The target is a fluoroacetyl-CoA-specific thioesterase-like domain-containing protein from Actinomycetes, possibly a single domain of it, with the sequence: MTAGTLRNRRTVTAEESAERWGNTGLDVLSTPAILGHVEQLCDAAMKPRIAEGQMTVGVAITLHHRAPVRVGRTVEYQVDAPGFARRMEFAFRLLDESGQTVCSGTHERAVIDVDAFKARMADRPVGARPANDVPARMEASG

The binder is a nanobody (VHH) of 113 residues, which starts as: QVQLQESGGGLVQAGGSLRLSCAASGNVFSGSYMGWYRQAPGKEREFVAAITDKGNEIYADSVKGRFTISRDNAKNTVYLQMNSLKPEDTAVYYCASITRNYWGQGTQVTVSS

Computed backbone of the complex, before any changes:
Amino acid sequence: MTAGTLRNRRTVTAEESAERWGNTGLDVLSTPAILGHVEQLCDAAMKPRIAEGQMTVGVAITLHHRAPVRVGRTVEYQVDAPGFARRMEFAFRLLDESGQTVCSGTHERAVIDVDAFKARMADRPVGARPANDVPARMEASG
Amino acid sequence: QVQLQESGGGLVQAGGSLRLSCAASGNVFSGSYMGWYRQAPGKEREFVAAITDKGNEIYADSVKGRFTISRDNAKNTVYLQMNSLKPEDTAVYYCASITRNYWGQGTQVTVSS
């Protein structure tokens, strides 16, 4: 079985800056932007194997943000796609222009059936306290 | 109403080039990640390339440096420029609206050695 690597080279934009989170003149690629990009890459890798009426959702992330990358500099995302399963864990890393790893981690995604997911959401009134049988991950990202 | 139509496939010698096109309806194209996937006989369909609604390009490692994805938002069209083609690139190539989960019917690319 061939695990593929997806590669995405990006120039860091001002909209992706840590300054958008209220920080202190830090004009560098933000951790939240990295997470969003990783989710998109992992979803793209899963698309050929899911059916109509299904989607993928994030379940877990580990992320080690080891070095900054300034706005205007280039970073390459690399995502290793394992063999397909309804619940998959991706390894990822970001390389700066010198090839140094500046961020790394893992991201777990699951396949959901959209109608079934919407039905479970409709059974939870606004403001209701979560039951023990409701996964915490549904409350974090969906 | 919703249509994705691939074109530009064909037979080409190793080392050659082809350009695939995918014309889409506005509902399928606008605001969507668009992508190319491929399936060789007896194999699973695999990711080739994608382009975000903002123009960021994503490539499988096997095609990086040889293939270029692009989009023309005015024409609701996505392209795949394939250079330095190899026999292992032989496959049916599918256009997809990744965000909306729509697929084209595919176009055959055959690379002879």

The site comprises a target strand, Thr5 to Arg10, and a helical surface running from Gln40 to Arg49. Initially, the binder's CDR2 and adjoining framework lie along the strand, while CDR1, CDR3 and other framework residues meet the helical surface. Residues are numbered sequentially along each chain, without an antibody numbering scheme.

All complexes here are modelled, and all binding outcomes are predicted from them rather than measured. Each variant is compared with the template, the best design up to that point, and every change is made in the binder.

## Tyr33Lys

The predicted effect of Tyr33Lys on binding is sharply downward. In CDR1, Tyr33 packs against the target's Gln40 and hydrogen-bonds to it. The variant has no reliable pose, so its contacts are unknown, but a positive charge may be unwelcome near the target's Arg10.

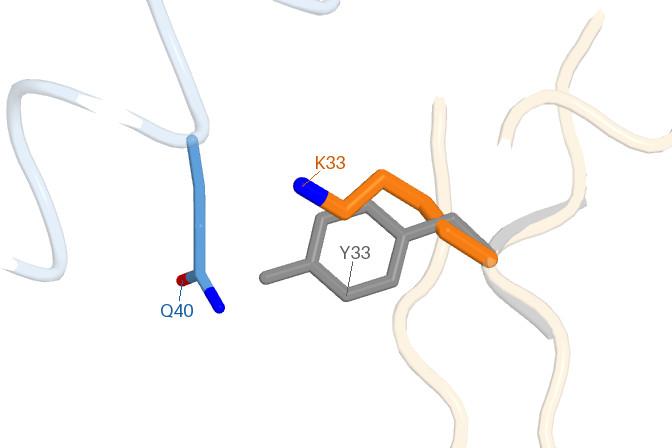
Tyr33Lys laid onto the template's pose by target Gln40, with the old side chain gray, the new one orange and target residues blue. In every panel, a dashed line is a polar contact in that particular model; the text follows the consensus of the predictions, so the two can differ.

## Glu57Asn and Ile58Lys

The binder bearing Glu57Asn and Ile58Lys is predicted to engage the target far less tightly than the template does. In CDR2, Glu57 makes a backbone hydrogen bond to the target's Asn8, and Ile58 nestles against Leu6, Asn8 and Leu41. No dependable pose emerges. Placing a charge among leucines is a plausible cause, although the changes are not separated.

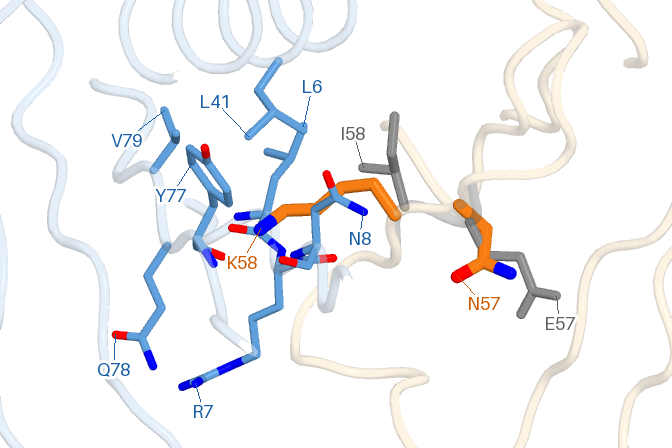
Ile58Lys and Glu57Asn laid onto the template's pose, near target Leu6, Arg7, Asn8 and Leu41.

## Asn56Tyr

Asn56Tyr yields a binder expected to grip the target less firmly than the template. Asn56 of CDR2 rests against the target's Arg10. Tyrosine can stack on arginine, but the model finds no convincing placement for this variant, perhaps because the ring is too bulky here.

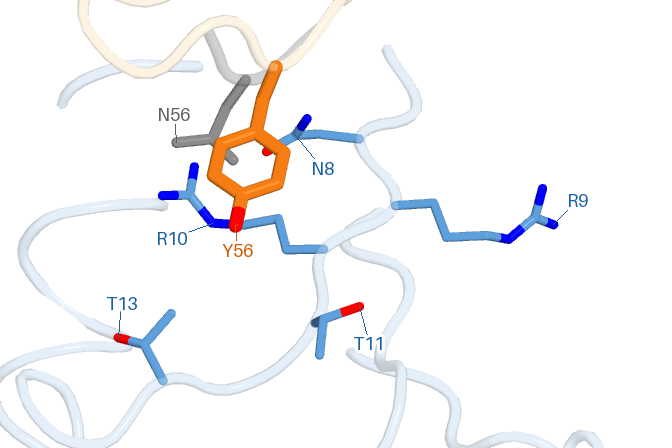
Asn56Tyr beside target Asn8, Arg9 and Arg10.

## Ile58Phe

Engineered into the template, Ile58Phe greatly loosens predicted binding. Phenylalanine keeps the hydrophobic character with which isoleucine meets the target's Leu6 and Leu41, yet the pose becomes uncertain. This suggests that shape matters too, with a large, flat ring fitting poorly where a compact, branched side chain sits.

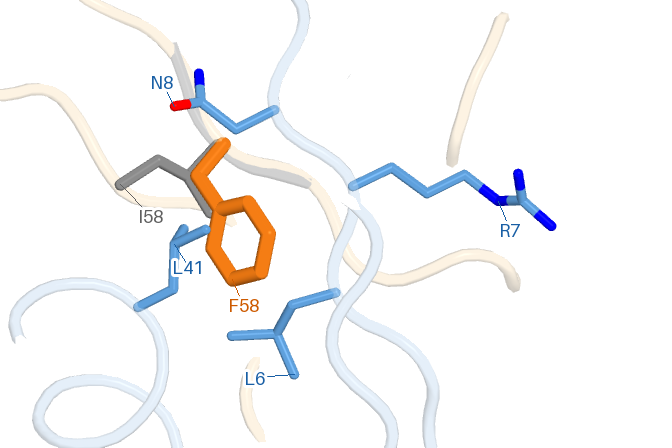
Ile58Phe laid onto the template's pose, among target Leu6, Arg7, Asn8 and Leu41.

## Tyr33Arg and Tyr59Trp

With Tyr33Arg and Tyr59Trp, the binder underperforms the template in the prediction. Tyr33 ordinarily contacts the target's Gln40, while Tyr59 of CDR2 pairs backbone to backbone with Arg7. The new contacts cannot be assigned with confidence. A positive charge at position 33 may again be responsible, but so may the larger tryptophan.

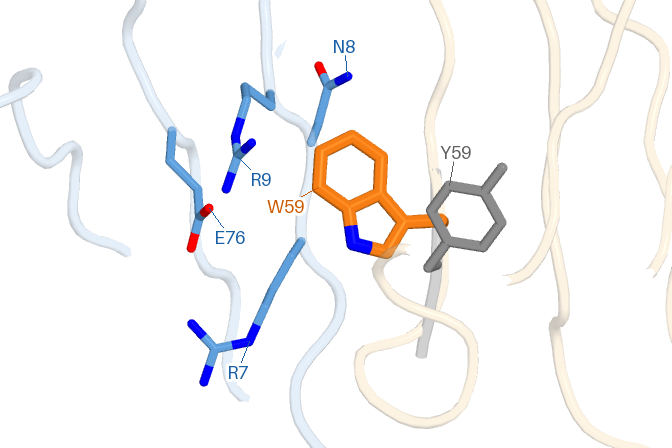
Tyr59Trp near target Arg7, Asn8, Arg9 and Glu76.

## Ile58Gln and Ile98Asn

The variant combining Ile58Gln and Ile98Asn looks, as modelled, like a worse binder than the template. Ile58 packs into the target's leucine patch, and Ile98 of CDR3 lies against Lys47. Polar amides probably replace this nonpolar packing poorly, though the pose is unresolved and neither change is isolated.

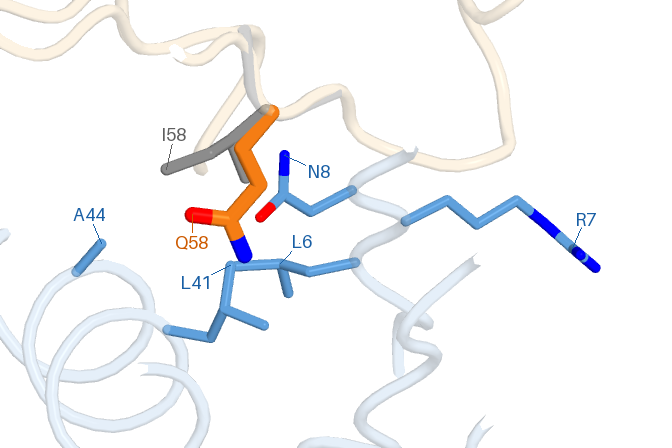
Ile58Gln laid onto the template's pose, near target Leu6, Asn8, Leu41 and Ala44.

## Tyr59Arg

For Tyr59Arg, predicted binding moves upward. Arginine keeps tyrosine's backbone hydrogen bond to the target's Arg7, so the contact at this position does not explain the gain. Elsewhere, the binder's Tyr37 gains packing on Lys47, and Ile98 adds packing on Ala44 and a backbone hydrogen bond to Lys47.

Along the strand, the binder's Asp61 stops packing on Thr5, and Lys64 stops packing on Arg7 and withdraws from the like-charged Arg9. A small shift of the whole binder may be the benefit. This variant becomes the template.

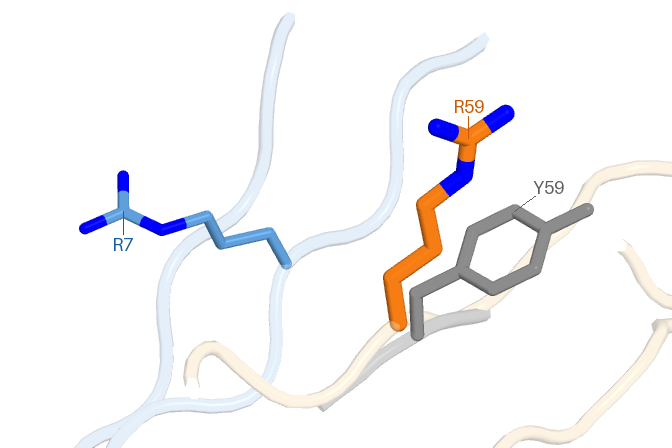
Tyr59Arg beside target Arg7.

## Asn101Phe

The binder bearing Asn101Phe is expected to engage the target much less tightly than the template does. Asn101 of CDR3 hydrogen-bonds to the backbone of the target's Gln54, which a phenyl ring cannot do. The variant lacks a trustworthy pose, and either the missing polar group or the added bulk could be the cause.

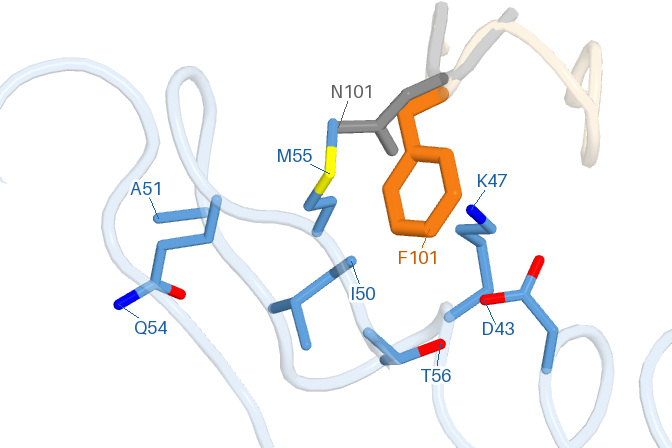
Asn101Phe laid onto the template's pose, near target Lys47, Ile50, Ala51 and Gln54.

## Thr99Ser and Arg100Ser

Together, Thr99Ser and Arg100Ser yield a binder predicted to grip the target more firmly. Neither original CDR3 residue makes a lasting contact, nor does Ser99, but Ser100 forms a backbone hydrogen bond to the target's Lys47. Ser97 does likewise, and Ala96 packs against that lysine. Ile98 leaves Lys47 and gains packing on Asp43, while Asn101 gives up its bond to Gln54.

Smaller side chains and one less positive charge may let the loop settle around Lys47, although neither change can be credited alone. Both are carried forward.

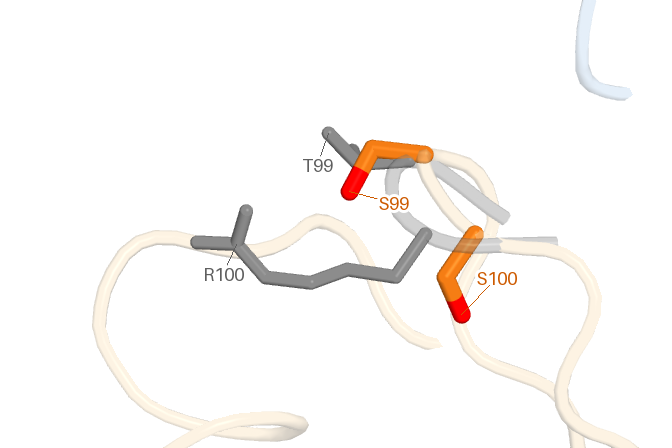
Arg100Ser and Thr99Ser, with no target residue close enough to be drawn.

## Tyr33Met and Arg59Tyr

Introduced into the template, Tyr33Met and Arg59Tyr tighten predicted binding. Tyr33 by now hydrogen-bonds to the target's Arg10 and packs on Gln40, and methionine retains only the packing. The restored Tyr59 keeps the backbone bond to Arg7. Meanwhile, the binder's Lys64 approaches the like-charged Arg7, and Ala96 slips from Lys47.

These contacts do not account for the gain. A flexible, uncharged methionine may fit Gln40 well, but it is not tested alone. The new template takes both changes.

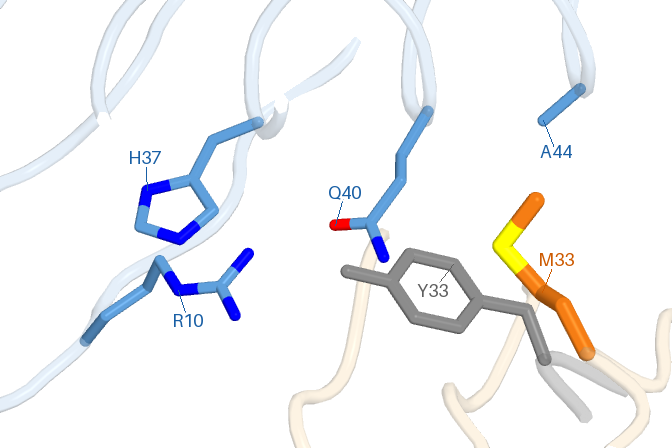
Tyr33Met near target Arg10, His37, Gln40 and Ala44.

## Asn56Pro

With Asn56Pro, the modelled binder falls far short of the template. Proline still touches the target's Arg10, but Ile58 loses its packing on Leu6 and Asp61 its backbone bond to Thr5. The rigid ring probably distorts CDR2, displacing residues farther along the strand.

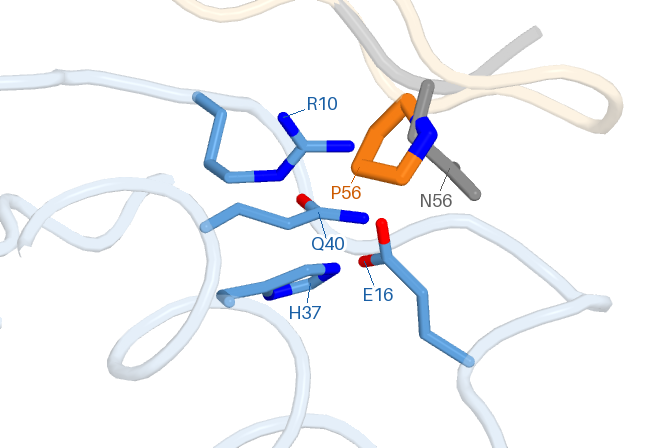
Asn56Pro near target Arg10, His37 and Gln40, with the old binder laid onto the new pose.

## Ala96Pro

The Ala96Pro variant looks, in the prediction, like a much worse binder than the template. Ala96, at the base of CDR3, only grazes the target's Lys47, and proline makes no persistent contact. Ile98 loses Asp43, and Ser100 its backbone bond to Lys47. The binder's Asn101 instead reaches Ile50 and Ala51, and Tyr102 reaches Glu52. Proline appears to redirect the loop toward contacts that do not compensate.

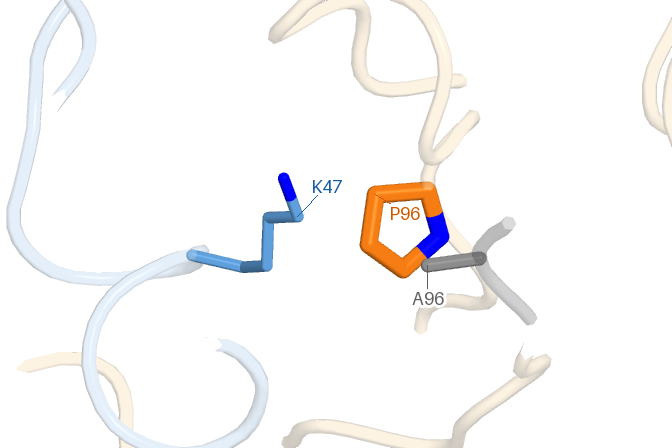
Ala96Pro beside target Lys47.

## Thr52Ser and Tyr59Pro

For Thr52Ser with Tyr59Pro, the predicted direction is steeply downward. Position 52 of CDR2 scarcely reaches the target's Gln40 with either residue. Pro59, however, loses the backbone bond to Arg7, Asp61 loses its own to Thr5, and Lys64 moves away from Arg7. Proline has no amide hydrogen to donate, making it the likelier cause of the broken strand pairing.

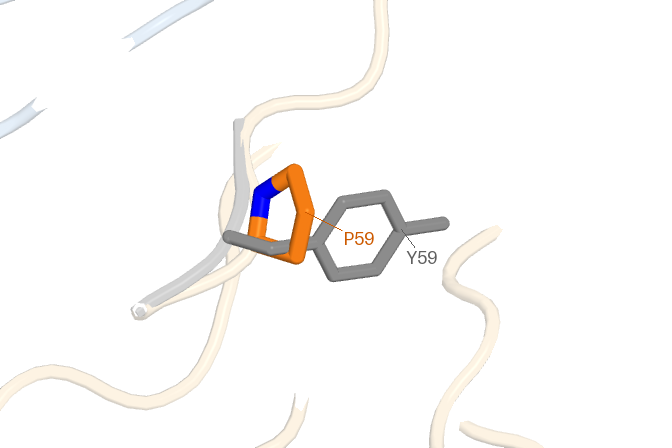
Tyr59Pro, with the old binder laid onto the new pose and no target residue near enough to draw.

## Thr52Val and Ser97Pro

The binder bearing Thr52Val and Ser97Pro is predicted to engage the target far more weakly than the template does. Position 52 remains marginal, while Pro97 forfeits serine's backbone bond to the target's Lys47. The binder's Tyr37 loses its bond to Ala44, Tyr59 its bond to Arg7, and Asn56 its packing on Arg10.

New contacts, from Arg45 to Pro48, Ile98 to Gln40 and Ser99 to Asp43, suggest that the whole binder has shifted. Proline is the more probable cause, though it is not isolated.

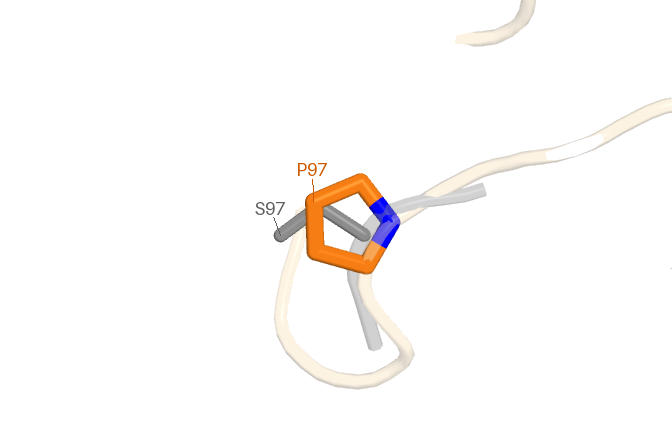
Ser97Pro, with the old binder laid onto the new pose and no target residue within drawing range.

## Asn56His and Glu57Gly

Asn56His with Glu57Gly yields a binder expected to grip about as firmly as the template. Histidine packs on the target's Arg10 as asparagine does, and glycine preserves the backbone bond to Asn8. The glutamate side chain thus seems dispensable, and a modest polar ring acceptable at position 56. Neither change is carried forward.

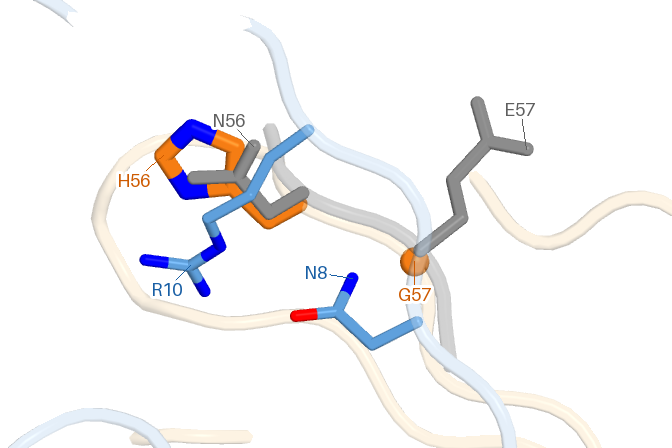
Glu57Gly and Asn56His beside target Asn8 and Arg10.

## Asn56Ile and Tyr59Glu

Built into the template, Asn56Ile and Tyr59Glu severely loosen predicted binding. The original residues contact the target's Arg10 and Arg7, respectively, but the variant cannot be placed reliably. Branched, nonpolar isoleucine may suit the surroundings of Arg10 poorly, or glutamate may unsettle CDR2; the pair leaves this open.

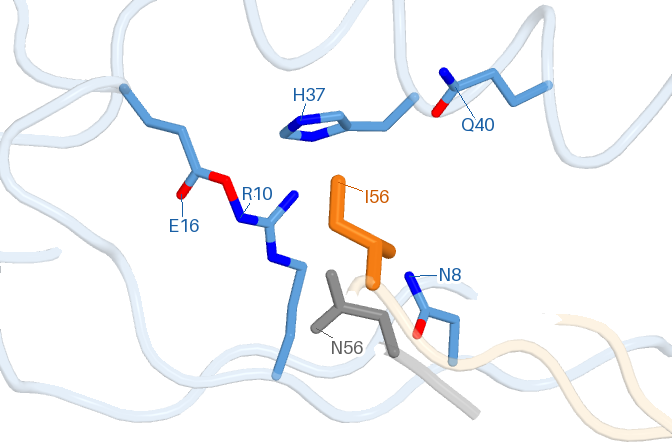
Asn56Ile near target Asn8, Arg10, His37 and Gln40.

## Ile98Pro and Tyr102Ser

Carrying Ile98Pro and Tyr102Ser, the binder underperforms the template by a wide predicted margin. Ile98 packs on the target's Asp43 and Ala44, whereas proline merely brushes Lys47. Position 102 loses a faint contact with Lys47, and Asn101 gains hydrogen bonds to that lysine and the Ala51 backbone. The lost isoleucine packing probably matters most, although the changes are not separated.

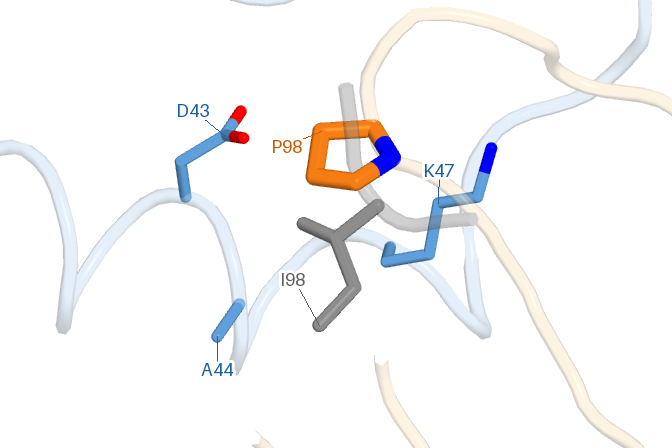
Ile98Pro near target Asp43, Ala44 and Lys47.

## The resulting design

The best design overall carries Tyr33Met, Thr99Ser and Arg100Ser, with position 59 returned to tyrosine. Its interface is modelled with confidence, and it is predicted to bind far better than the starting nanobody. Its sequence is: QVQLQESGGGLVQAGGSLRLSCAASGNVFSGSMMGWYRQAPGKEREFVAAITDKGNEIYADSVKGRFTISRDNAKNTVYLQMNSLKPEDTAVYYCASISSNYWGQGTQVTVSS

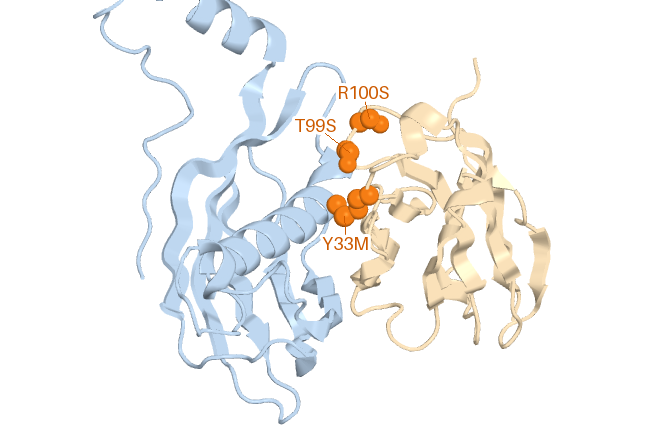
The final complex, with the target pale blue, the binder pale orange and side chains that differ from the start as orange spheres.

Along the target's strand, the predictions favor intact backbone hydrogen bonds from binder positions 57, 59 and 61 to Asn8, Arg7 and Thr5. Side chains can vary somewhat here, with glutamate or glycine at 57 and tyrosine or arginine at 59, while Asp61 also forms a salt bridge with Arg7. Position 58 is best left as isoleucine against Leu6 and Leu41, and position 56 suits a modest polar residue, asparagine or histidine, against Arg10.

On the helical surface, they favor an uncharged residue such as methionine at 33 against Gln40, isoleucine at 98 against Asp43 and Ala44, and serines at 99 and 100 in a CDR3 whose backbone bonds to Lys47 at 97 and 100. The framework completes the interface, although it is not varied: the binder's Tyr37, Arg45 and Trp103 pack around Pro48, Phe47 covers Leu6 and Ala44, and Glu44 pairs with Arg49.

The predictions argue against positive charge at 33, charged, polar or aromatic replacements at 58, and large aromatic rings at 56 or 101. Most consistently, they disfavor proline at 56, 59 and 96 to 98, where the binder appears to depend on the shape and hydrogen bonding of its backbone.